Researcher: The target is a bacterial enamine/imine deaminase with this sequence: MSNRKSIYSEAFVHANPVPAACRIGNMVFSGVIYGRDPQTRQVPDDLDGQCALMFAHIKTLIEDAGGTLDNIARLTLLMADRNERETVNRHWIRYFPDPASRPARYAIDAKLSGNIRIQCDFIAVL

The starting design is a 64-residue minibinder: MNLTLEELERLINSGDYPPEMAFDYRREAQRLLKAAEPGSPRAQRLREVARRFNYAYLGAMLRR

A model of the two together, with the target as the first chain:
């Protein structure tokens, strides 16, 4: 019996044969999450729209994996431009409003595909 | 929350619900899906309802 379970989410479908997340024991490791609208298959051109979808996908994915936002321990952000943190912070505060109960966060500048301006991954402990 | 598949379908088809409830209705559909026979027509309907509430949830988040 495999201890590792692949999580596939209809809300966020990976182009390659790669699950949206992996659960092993009480830990969940997400793959890459970004602001793609699954209905239109488009990524909004603006960072605010990309963040709105990306954070919504985080919530959907952790719940599909059996957890909640409170289980997210660390969020790694890859940004085309880290100087745009204020936009990210607005969404971040909506999803993690209690300053005493926020995930660790690390952001780096990265070369991203197409019009993607931000992507992330998370580690959760259930 | 304790809704039936038919009630969830009625809600998503009519759109007569507060947009902020879309995620909660998606969660309810997923709860029912876990209890449904895998591969059954009921499971298929529940997956579709969950998908449609997810689209509604994403739309609401884009507008906030």
């Amino acid at each position: 019996m495999s201890n590792r379970k692949s999580i596939y989410s209809e809300a966020f479908v990976h182009a390659n044969p790669v699950p949206a997340a992996c659960r092993i024991g009480n830990m969940v490791f997400s793959g890459v999450i970004y602001g793609r609208d699954p209905q239109t298959r488009q990524v909004p051109d603006d960072l605010d729209g990309q963040c709105a979808l990306m954070f919504a996908h985080i919530k959907t994915l952790i719940e599909d994996a059996g957890g909640t936002l409170d289980n997210i321990a660390r969020l790694t952000l890859l940004m085309a431009d880290r100087n745009e943190r204020e936009t990210v912070n607005r969404h971040w505060i909506r999803y993690f409003p209690d300053p005493a109960s926020r995930p660790a966060r690390y952001a780096i500048d990265a070369k991203l595909s197409g019009n993607i301006r931000i992507q992330c991954d998370f580690i959760a402990v259930l | 929350m304790n809704l039936t598949l038919e009630e969830l379908e009625r809600l998503i088809n009519s759109g007569d619900y507060p947009p902020e409830m879309a995620f909660d209705y998606r969660r309810e559909a997923q709860r029912l899906l876990k209890a449904a026979e895998p591969g059954s027509p009921r499971a298929q309907r529940l997956r579709e309802v969950a998908r449609r509430f997810n689209y509604a949830y994403l739309g609401a988040m884009l507008r906030r």

Where does it sit?

Modeller: All structures and binding outcomes here are computed, not measured. The binder's second and third helices cover a mostly helical site. Target Gly49, Leu53, Ala56, His57 and Thr60 form its middle, next to loop residues Pro38 and Gln39. Target Glu10, Lys59, Glu63 and Asp64 make a charged flank, with Arg94 and Tyr95 along another edge.

Researcher: Binder Arg51 grazes target Glu10, while binder Tyr57 rests against target Ala56 and hydrogen-bonds to Tyr95. What do R51Q and Y57M do together?

Modeller: They bring a large predicted loss, with no reliable placement of the binder. Losing the tyrosine ring may matter more than losing a marginal contact, but the replacements are not separated.

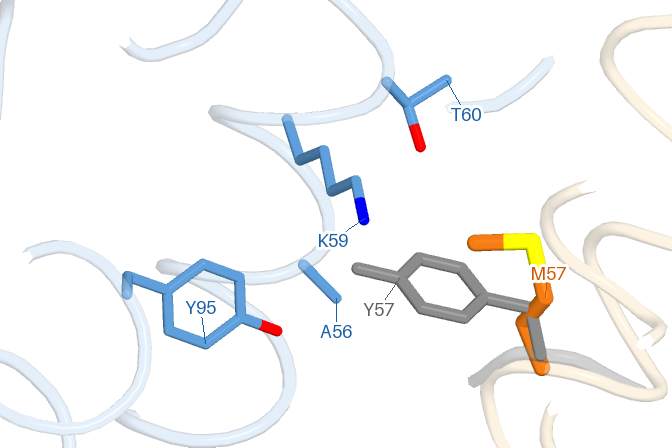
Y57M overlaid on the starting pose, with the old side chain gray, the new one orange, and target Ala56, Lys59, Thr60 and Tyr95 blue. Dashes in these pictures mark polar contacts in a single prediction; some don't hold up in repeat predictions, and the text doesn't count them.

Researcher: And Y57W alone, at that same tyrosine?

Modeller: Predicted binding is essentially unchanged. Tryptophan lies against target Ala56 and Lys59 without bonding to Tyr95, so a broad ring may make up for the hydrogen bond. The starting design remains the parent sequence.

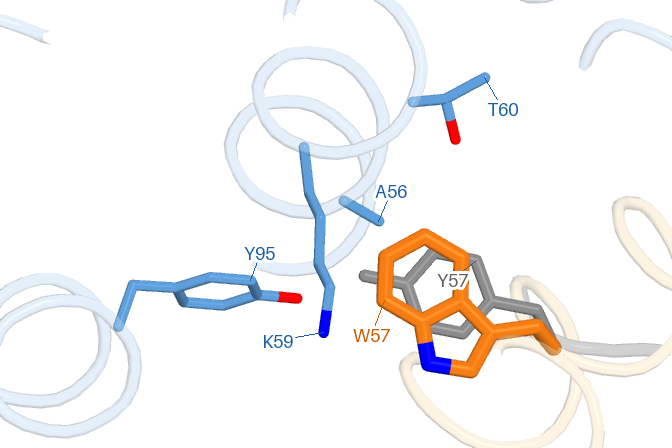
Y57W beside target Ala56, Lys59, Thr60 and Tyr95.

Researcher: Binder Gln30 skims target Asp64, and the backbone of binder Arg64 hydrogen-bonds to target Arg94. What about Q30L with R64Y?

Modeller: This variant is predicted to bind about as well as the parent sequence and is not kept. Leucine still only skims Asp64, while tyrosine leans on Arg94 in place of the backbone bond, perhaps an even trade.

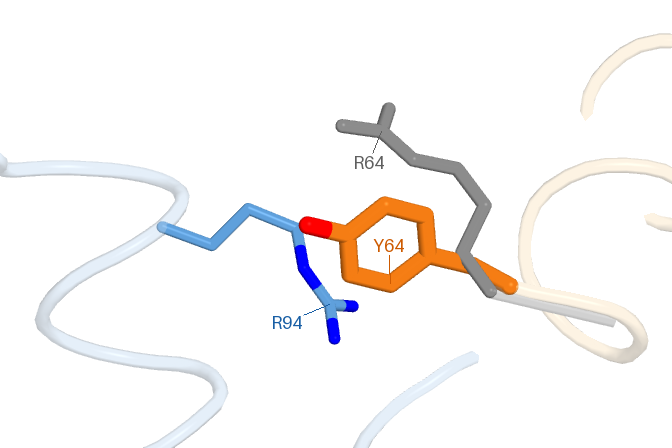
R64Y beside target Arg94.

Researcher: Binder Arg26 touches target Thr60 and forms a salt bridge with Asp64. Binder Arg27 pairs with target Glu63, near the similarly charged Lys59. How do R26V and R27K fare?

Modeller: Predicted binding is sharply reduced, and no dependable pose emerges. Valine cannot form a salt bridge, and lysine has a shorter reach than arginine, so either could contribute.

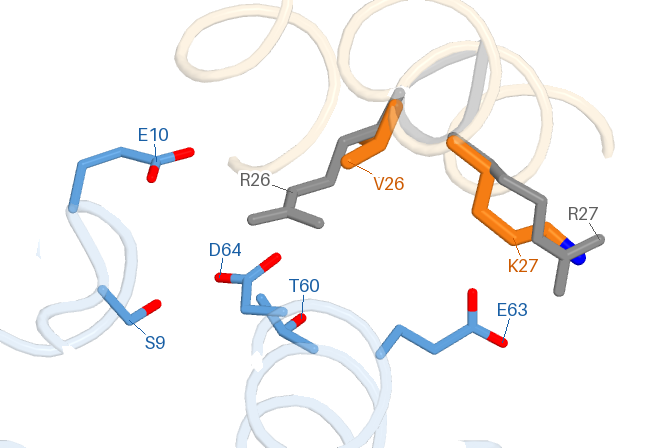
R26V and R27K overlaid on the parent pose, with target Glu10, Thr60, Glu63 and Asp64.

Researcher: Binder Met61 lies against target Ala56. What follows from M61E?

Modeller: A predicted gain, and this variant becomes the parent sequence. Glutamate makes a salt bridge with target Arg94 and a hydrogen bond to Tyr95, while binder Arg64 settles against Arg94. A carboxylate probably suits these polar partners better than methionine can.

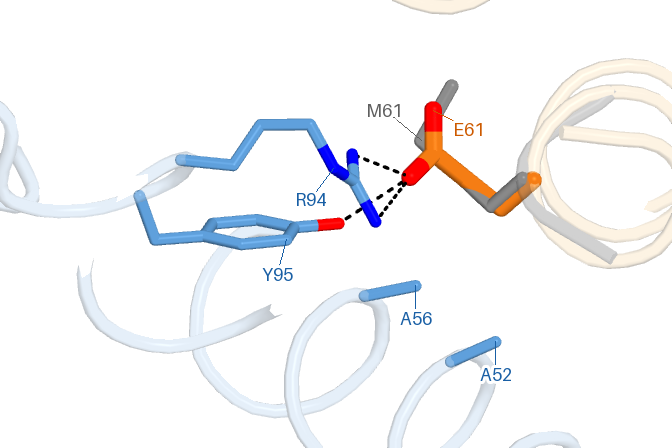
M61E among target Ala52, Ala56, Arg94 and Tyr95.

Researcher: What does R26Y do to the binder, replacing the arginine that meets target Thr60 and Asp64?

Modeller: It is predicted to impair binding severely, leaving the binder's position uncertain. Tyrosine offers bulk without charge, which suggests that the salt bridge matters.

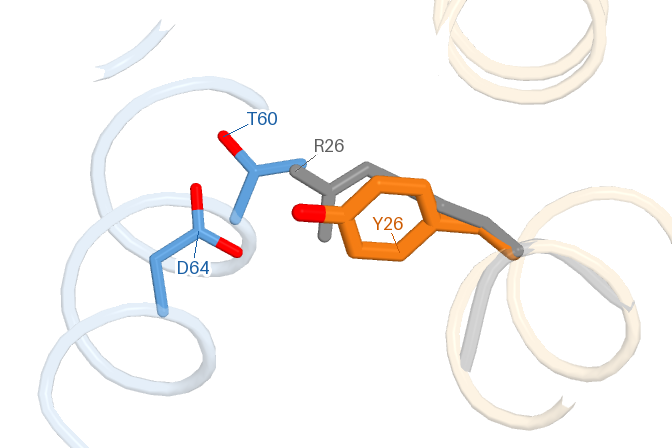
R26Y overlaid on the parent pose, with target Thr60 and Asp64.

Researcher: Binder Leu58 nestles among target Pro38, Leu53 and His57. How about L58H?

Modeller: The variant is predicted to bind far more weakly and has no trustworthy pose. A flat, polar imidazole is probably a poor match for this largely nonpolar niche.

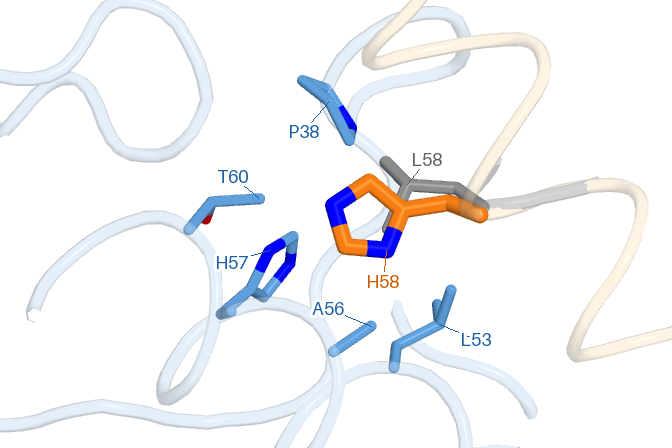
L58H overlaid on the parent pose, with target Pro38, Leu53 and His57.

Researcher: Binder Tyr55 covers target Pro38 and Gln39. What happens with Y55Q?

Modeller: There is a large predicted loss, and the complex cannot be modelled with confidence. Aromatic rings stack well against proline, and glutamine likely lacks the surface to substitute.

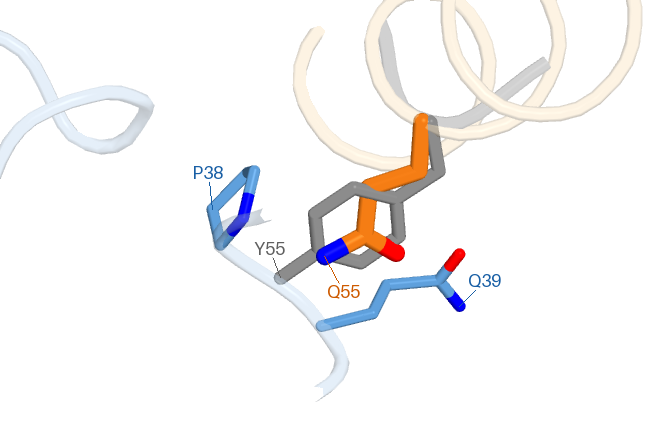
Y55Q overlaid on the parent pose, with target Pro38 and Gln39.

Researcher: Suppose Y55R replaces that tyrosine, while L62A shortens the binder leucine touching target Gly49 and Leu53?

Modeller: Predicted binding falls steeply, with no reliable contacts to inspect. Both replacements may remove nonpolar packing, though this pair alone cannot apportion the loss.

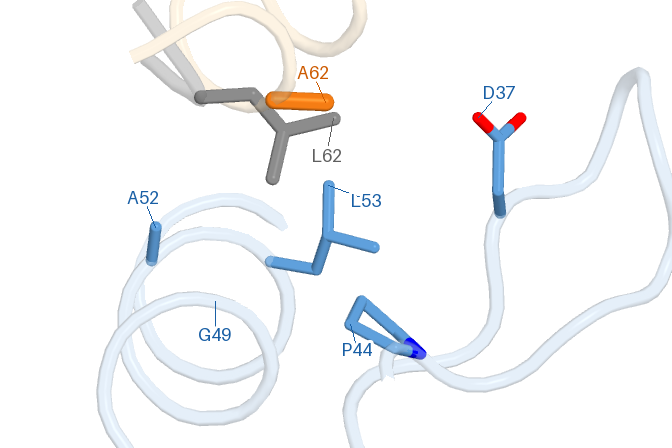
L62A overlaid on the parent pose, with target Gly49, Ala52 and Leu53.

Researcher: In this parent sequence, binder Tyr57 touches target Ala56 and Thr60 and bonds to Tyr95. What does Y57D give?

Modeller: A large predicted loss, without a settled pose. Since tryptophan is tolerated, the likely problem is exchanging a ring for a short, charged group beside the methyl of target Ala56.

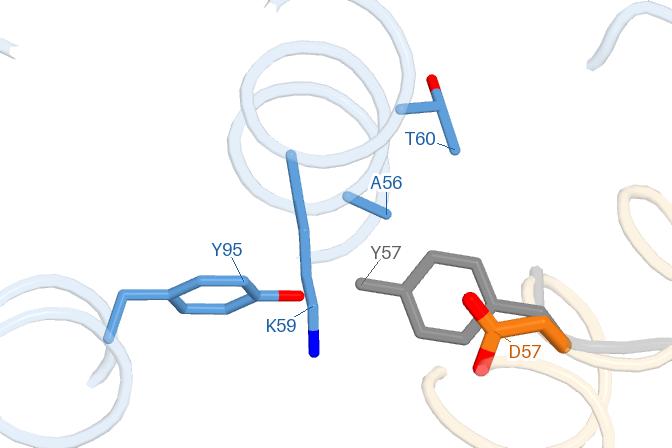
Y57D overlaid on the parent pose, with target Ala56, Thr60 and Tyr95.

Researcher: Binder Glu61 engages target Arg94 and Tyr95. How does E61W compare?

Modeller: It is predicted to bind much more weakly, and its placement is unreliable. Tryptophan gives up the charge pairing and may also be too bulky here.

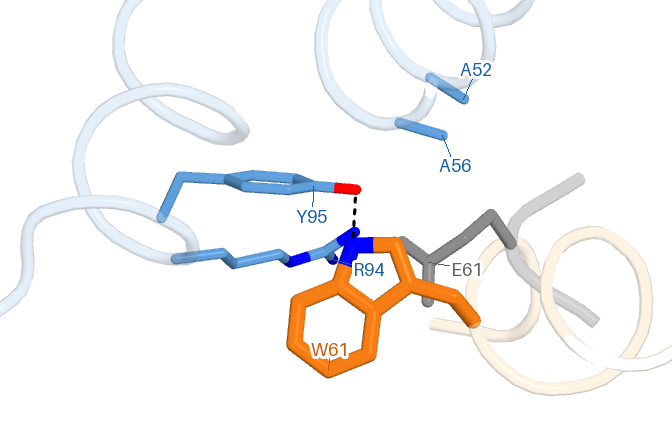
E61W among target Ala52, Ala56, Arg94 and Tyr95.

Researcher: And R27N, at the binder arginine that bridges to target Glu63?

Modeller: Predicted binding is greatly reduced, with no convincing arrangement of the chains. Asparagine is short and neutral, so the missing salt bridge is a plausible cause.

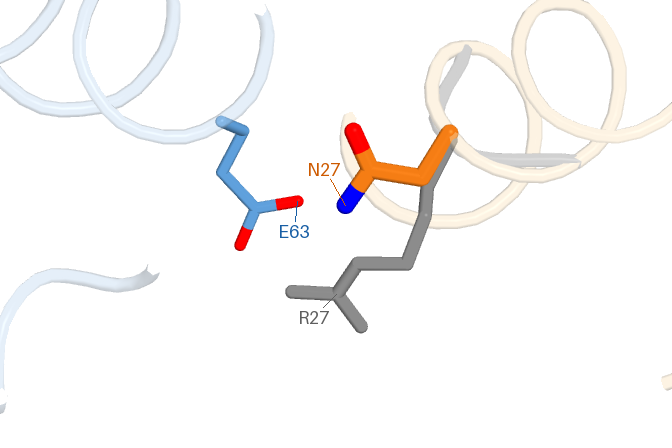
R27N overlaid on the parent pose, with target Glu63.

Researcher: What about L62A by itself, at the leucine over target Gly49 and Leu53?

Modeller: That is a clear predicted loss, though milder than with Y55R added. Alanine only brushes target Ala52. Binder Arg51 now meets target Glu10, and binder Glu61 meets target Ala56, but these contacts apparently cannot replace leucine's nonpolar reach.

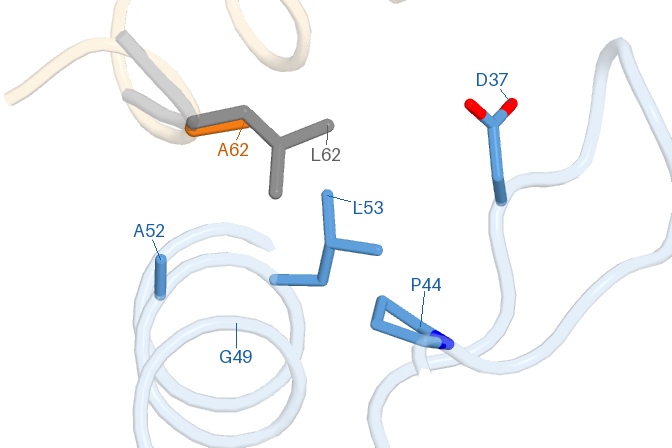
L62A beside target Gly49, Ala52 and Leu53.

Researcher: Binder Tyr57 contacts target Ala56, Thr60 and Tyr95, and its neighbour Leu58 sits against target Pro38, Leu53 and His57. How does Y57F with L58V turn out?

Modeller: The pair is predicted to impair binding greatly, and no credible complex results. Valine may be too short to fill leucine's niche. Phenylalanine also lacks the hydroxyl that bonds to Tyr95, but this variant cannot tell the two effects apart.

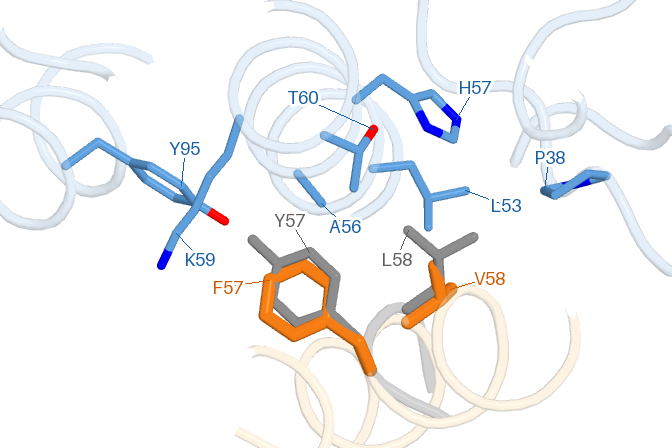
Y57F and L58V overlaid on the parent pose, with target Pro38, Leu53, Ala56, His57 and Tyr95.

Researcher: What if L58F replaces that same leucine, and Y55L the binder tyrosine over target Pro38 and Gln39?

Modeller: Predicted binding is far weaker, with the binder's placement in doubt. Leucine may cover the proline less well than a ring, and phenylalanine may crowd the niche. Either or both could be responsible.

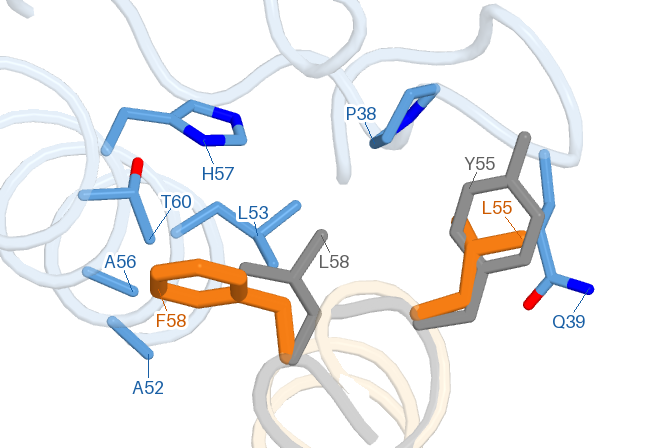
Y55L and L58F overlaid on the parent pose, with target Pro38, Gln39, Leu53 and His57.

Researcher: Binder Gln30 hardly reaches target Asp64, and binder Arg64 lies against target Arg94 despite their shared charge. What comes of Q30R with R64A?

Modeller: Predicted binding stays about level, so the parent sequence stands. Binder Arg30 forms a salt bridge with target Asp64, while the alanine has no lasting contact. Binder Arg26 pairs with target Glu10, and binder Asn54 hydrogen-bonds to target Thr60. However, binder Arg26 and Tyr57 both leave Thr60, and binder Arg27 nears the target's positive Lys59. These shifts may cancel.

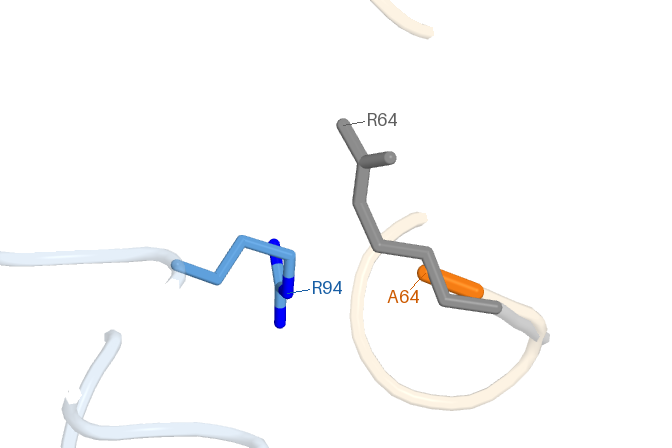
R64A beside target Arg94.

Researcher: Take that glutamine near target Asp64 again, along with binder Tyr57, which meets target Ala56, Thr60 and Tyr95. What do Q30M and Y57F do?

Modeller: This variant is predicted to bind more tightly and becomes the parent sequence. Methionine only grazes Asp64, and phenylalanine keeps the Ala56 contact while giving up Thr60 and Tyr95. Elsewhere, binder Arg26 gains a salt bridge with target Glu10, and binder Asn54 a hydrogen bond to target Thr60. Those may help, but both also appear with Q30R and R64A, so the contacts do not fully explain the gain. Neither replacement can be credited alone.

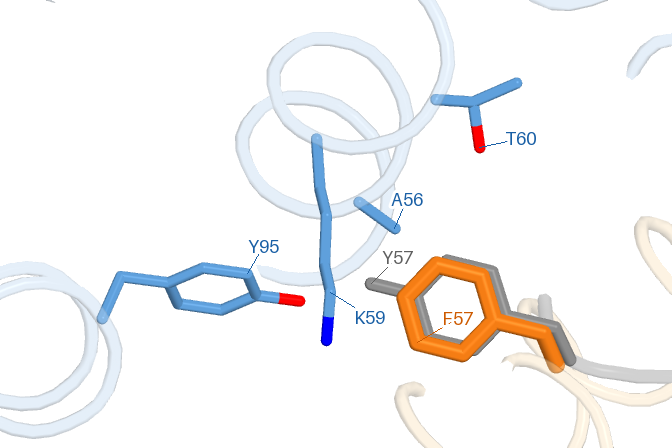
Y57F beside target Ala56, Lys59, Thr60 and Tyr95.

Researcher: Binder Phe57 now rests on target Ala56, with binder Leu58 still among target Pro38, Leu53 and His57. What about F57M with L58I?

Modeller: A large predicted loss. Methionine makes only faint contact with target Ala56 and Thr60. Isoleucine keeps leucine's partners and adds target Asp37, but the bonds to target Glu10 and Thr60 disappear, binder Leu62 leaves target Gly49, and binder Arg27 approaches target Lys59. The missing ring, the altered branching or both may shift how the binder sits.

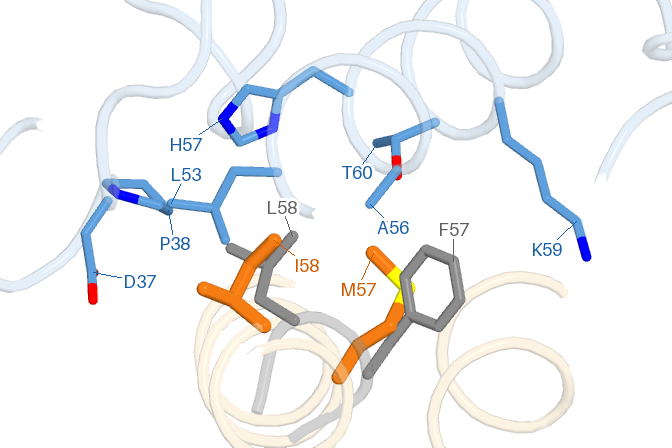
F57M and L58I among target Asp37, Pro38, Leu53, Ala56, His57 and Thr60.

Researcher: Which design ranks highest overall?

Modeller: The one carrying Q30M, Y57F and M61E. It is predicted to bind far more tightly than the starting design, with a confidently modelled interface. Its sequence is: MNLTLEELERLINSGDYPPEMAFDYRREAMRLLKAAEPGSPRAQRLREVARRFNYAFLGAELRR

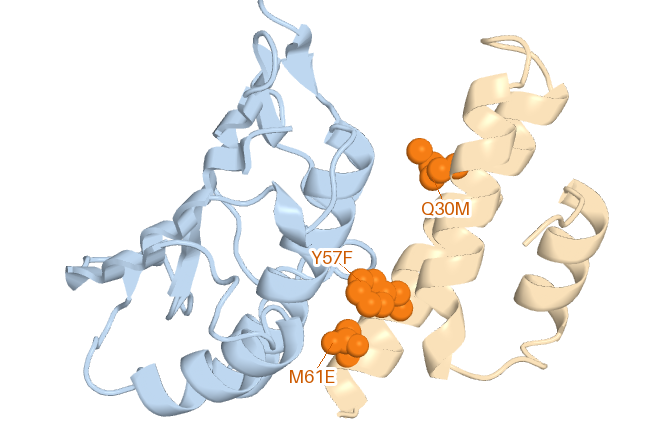
The final complex, with the target pale blue, the binder pale orange, and the Q30M, Y57F and M61E side chains as orange spheres.

Researcher: What does this target want from a binder?

Modeller: The predictions favor a nonpolar centre on the binder's third helix: Tyr55 over target Pro38 and Gln39, an aromatic ring at binder position 57 against target Ala56, and leucines at binder positions 58 and 62 around target Leu53. The ring at 57 needs no hydroxyl. Complementary charges flank this centre, with binder Arg26 and Arg27 facing target Glu10, Asp64 and Glu63, and binder Glu61 facing target Arg94 and Tyr95. Binder Phe23 and Asn54 also meet target Thr60, though no variant tests them, while binder positions 30 and 64 accept several side chains.

The predictions disfavor removing the charge at binder positions 26, 27 or 61, losing either ring at 55 or 57, and shrinking Leu62 to alanine. Every variant that replaces binder Leu58 is predicted to bind far more weakly, although only histidine is tested there alone.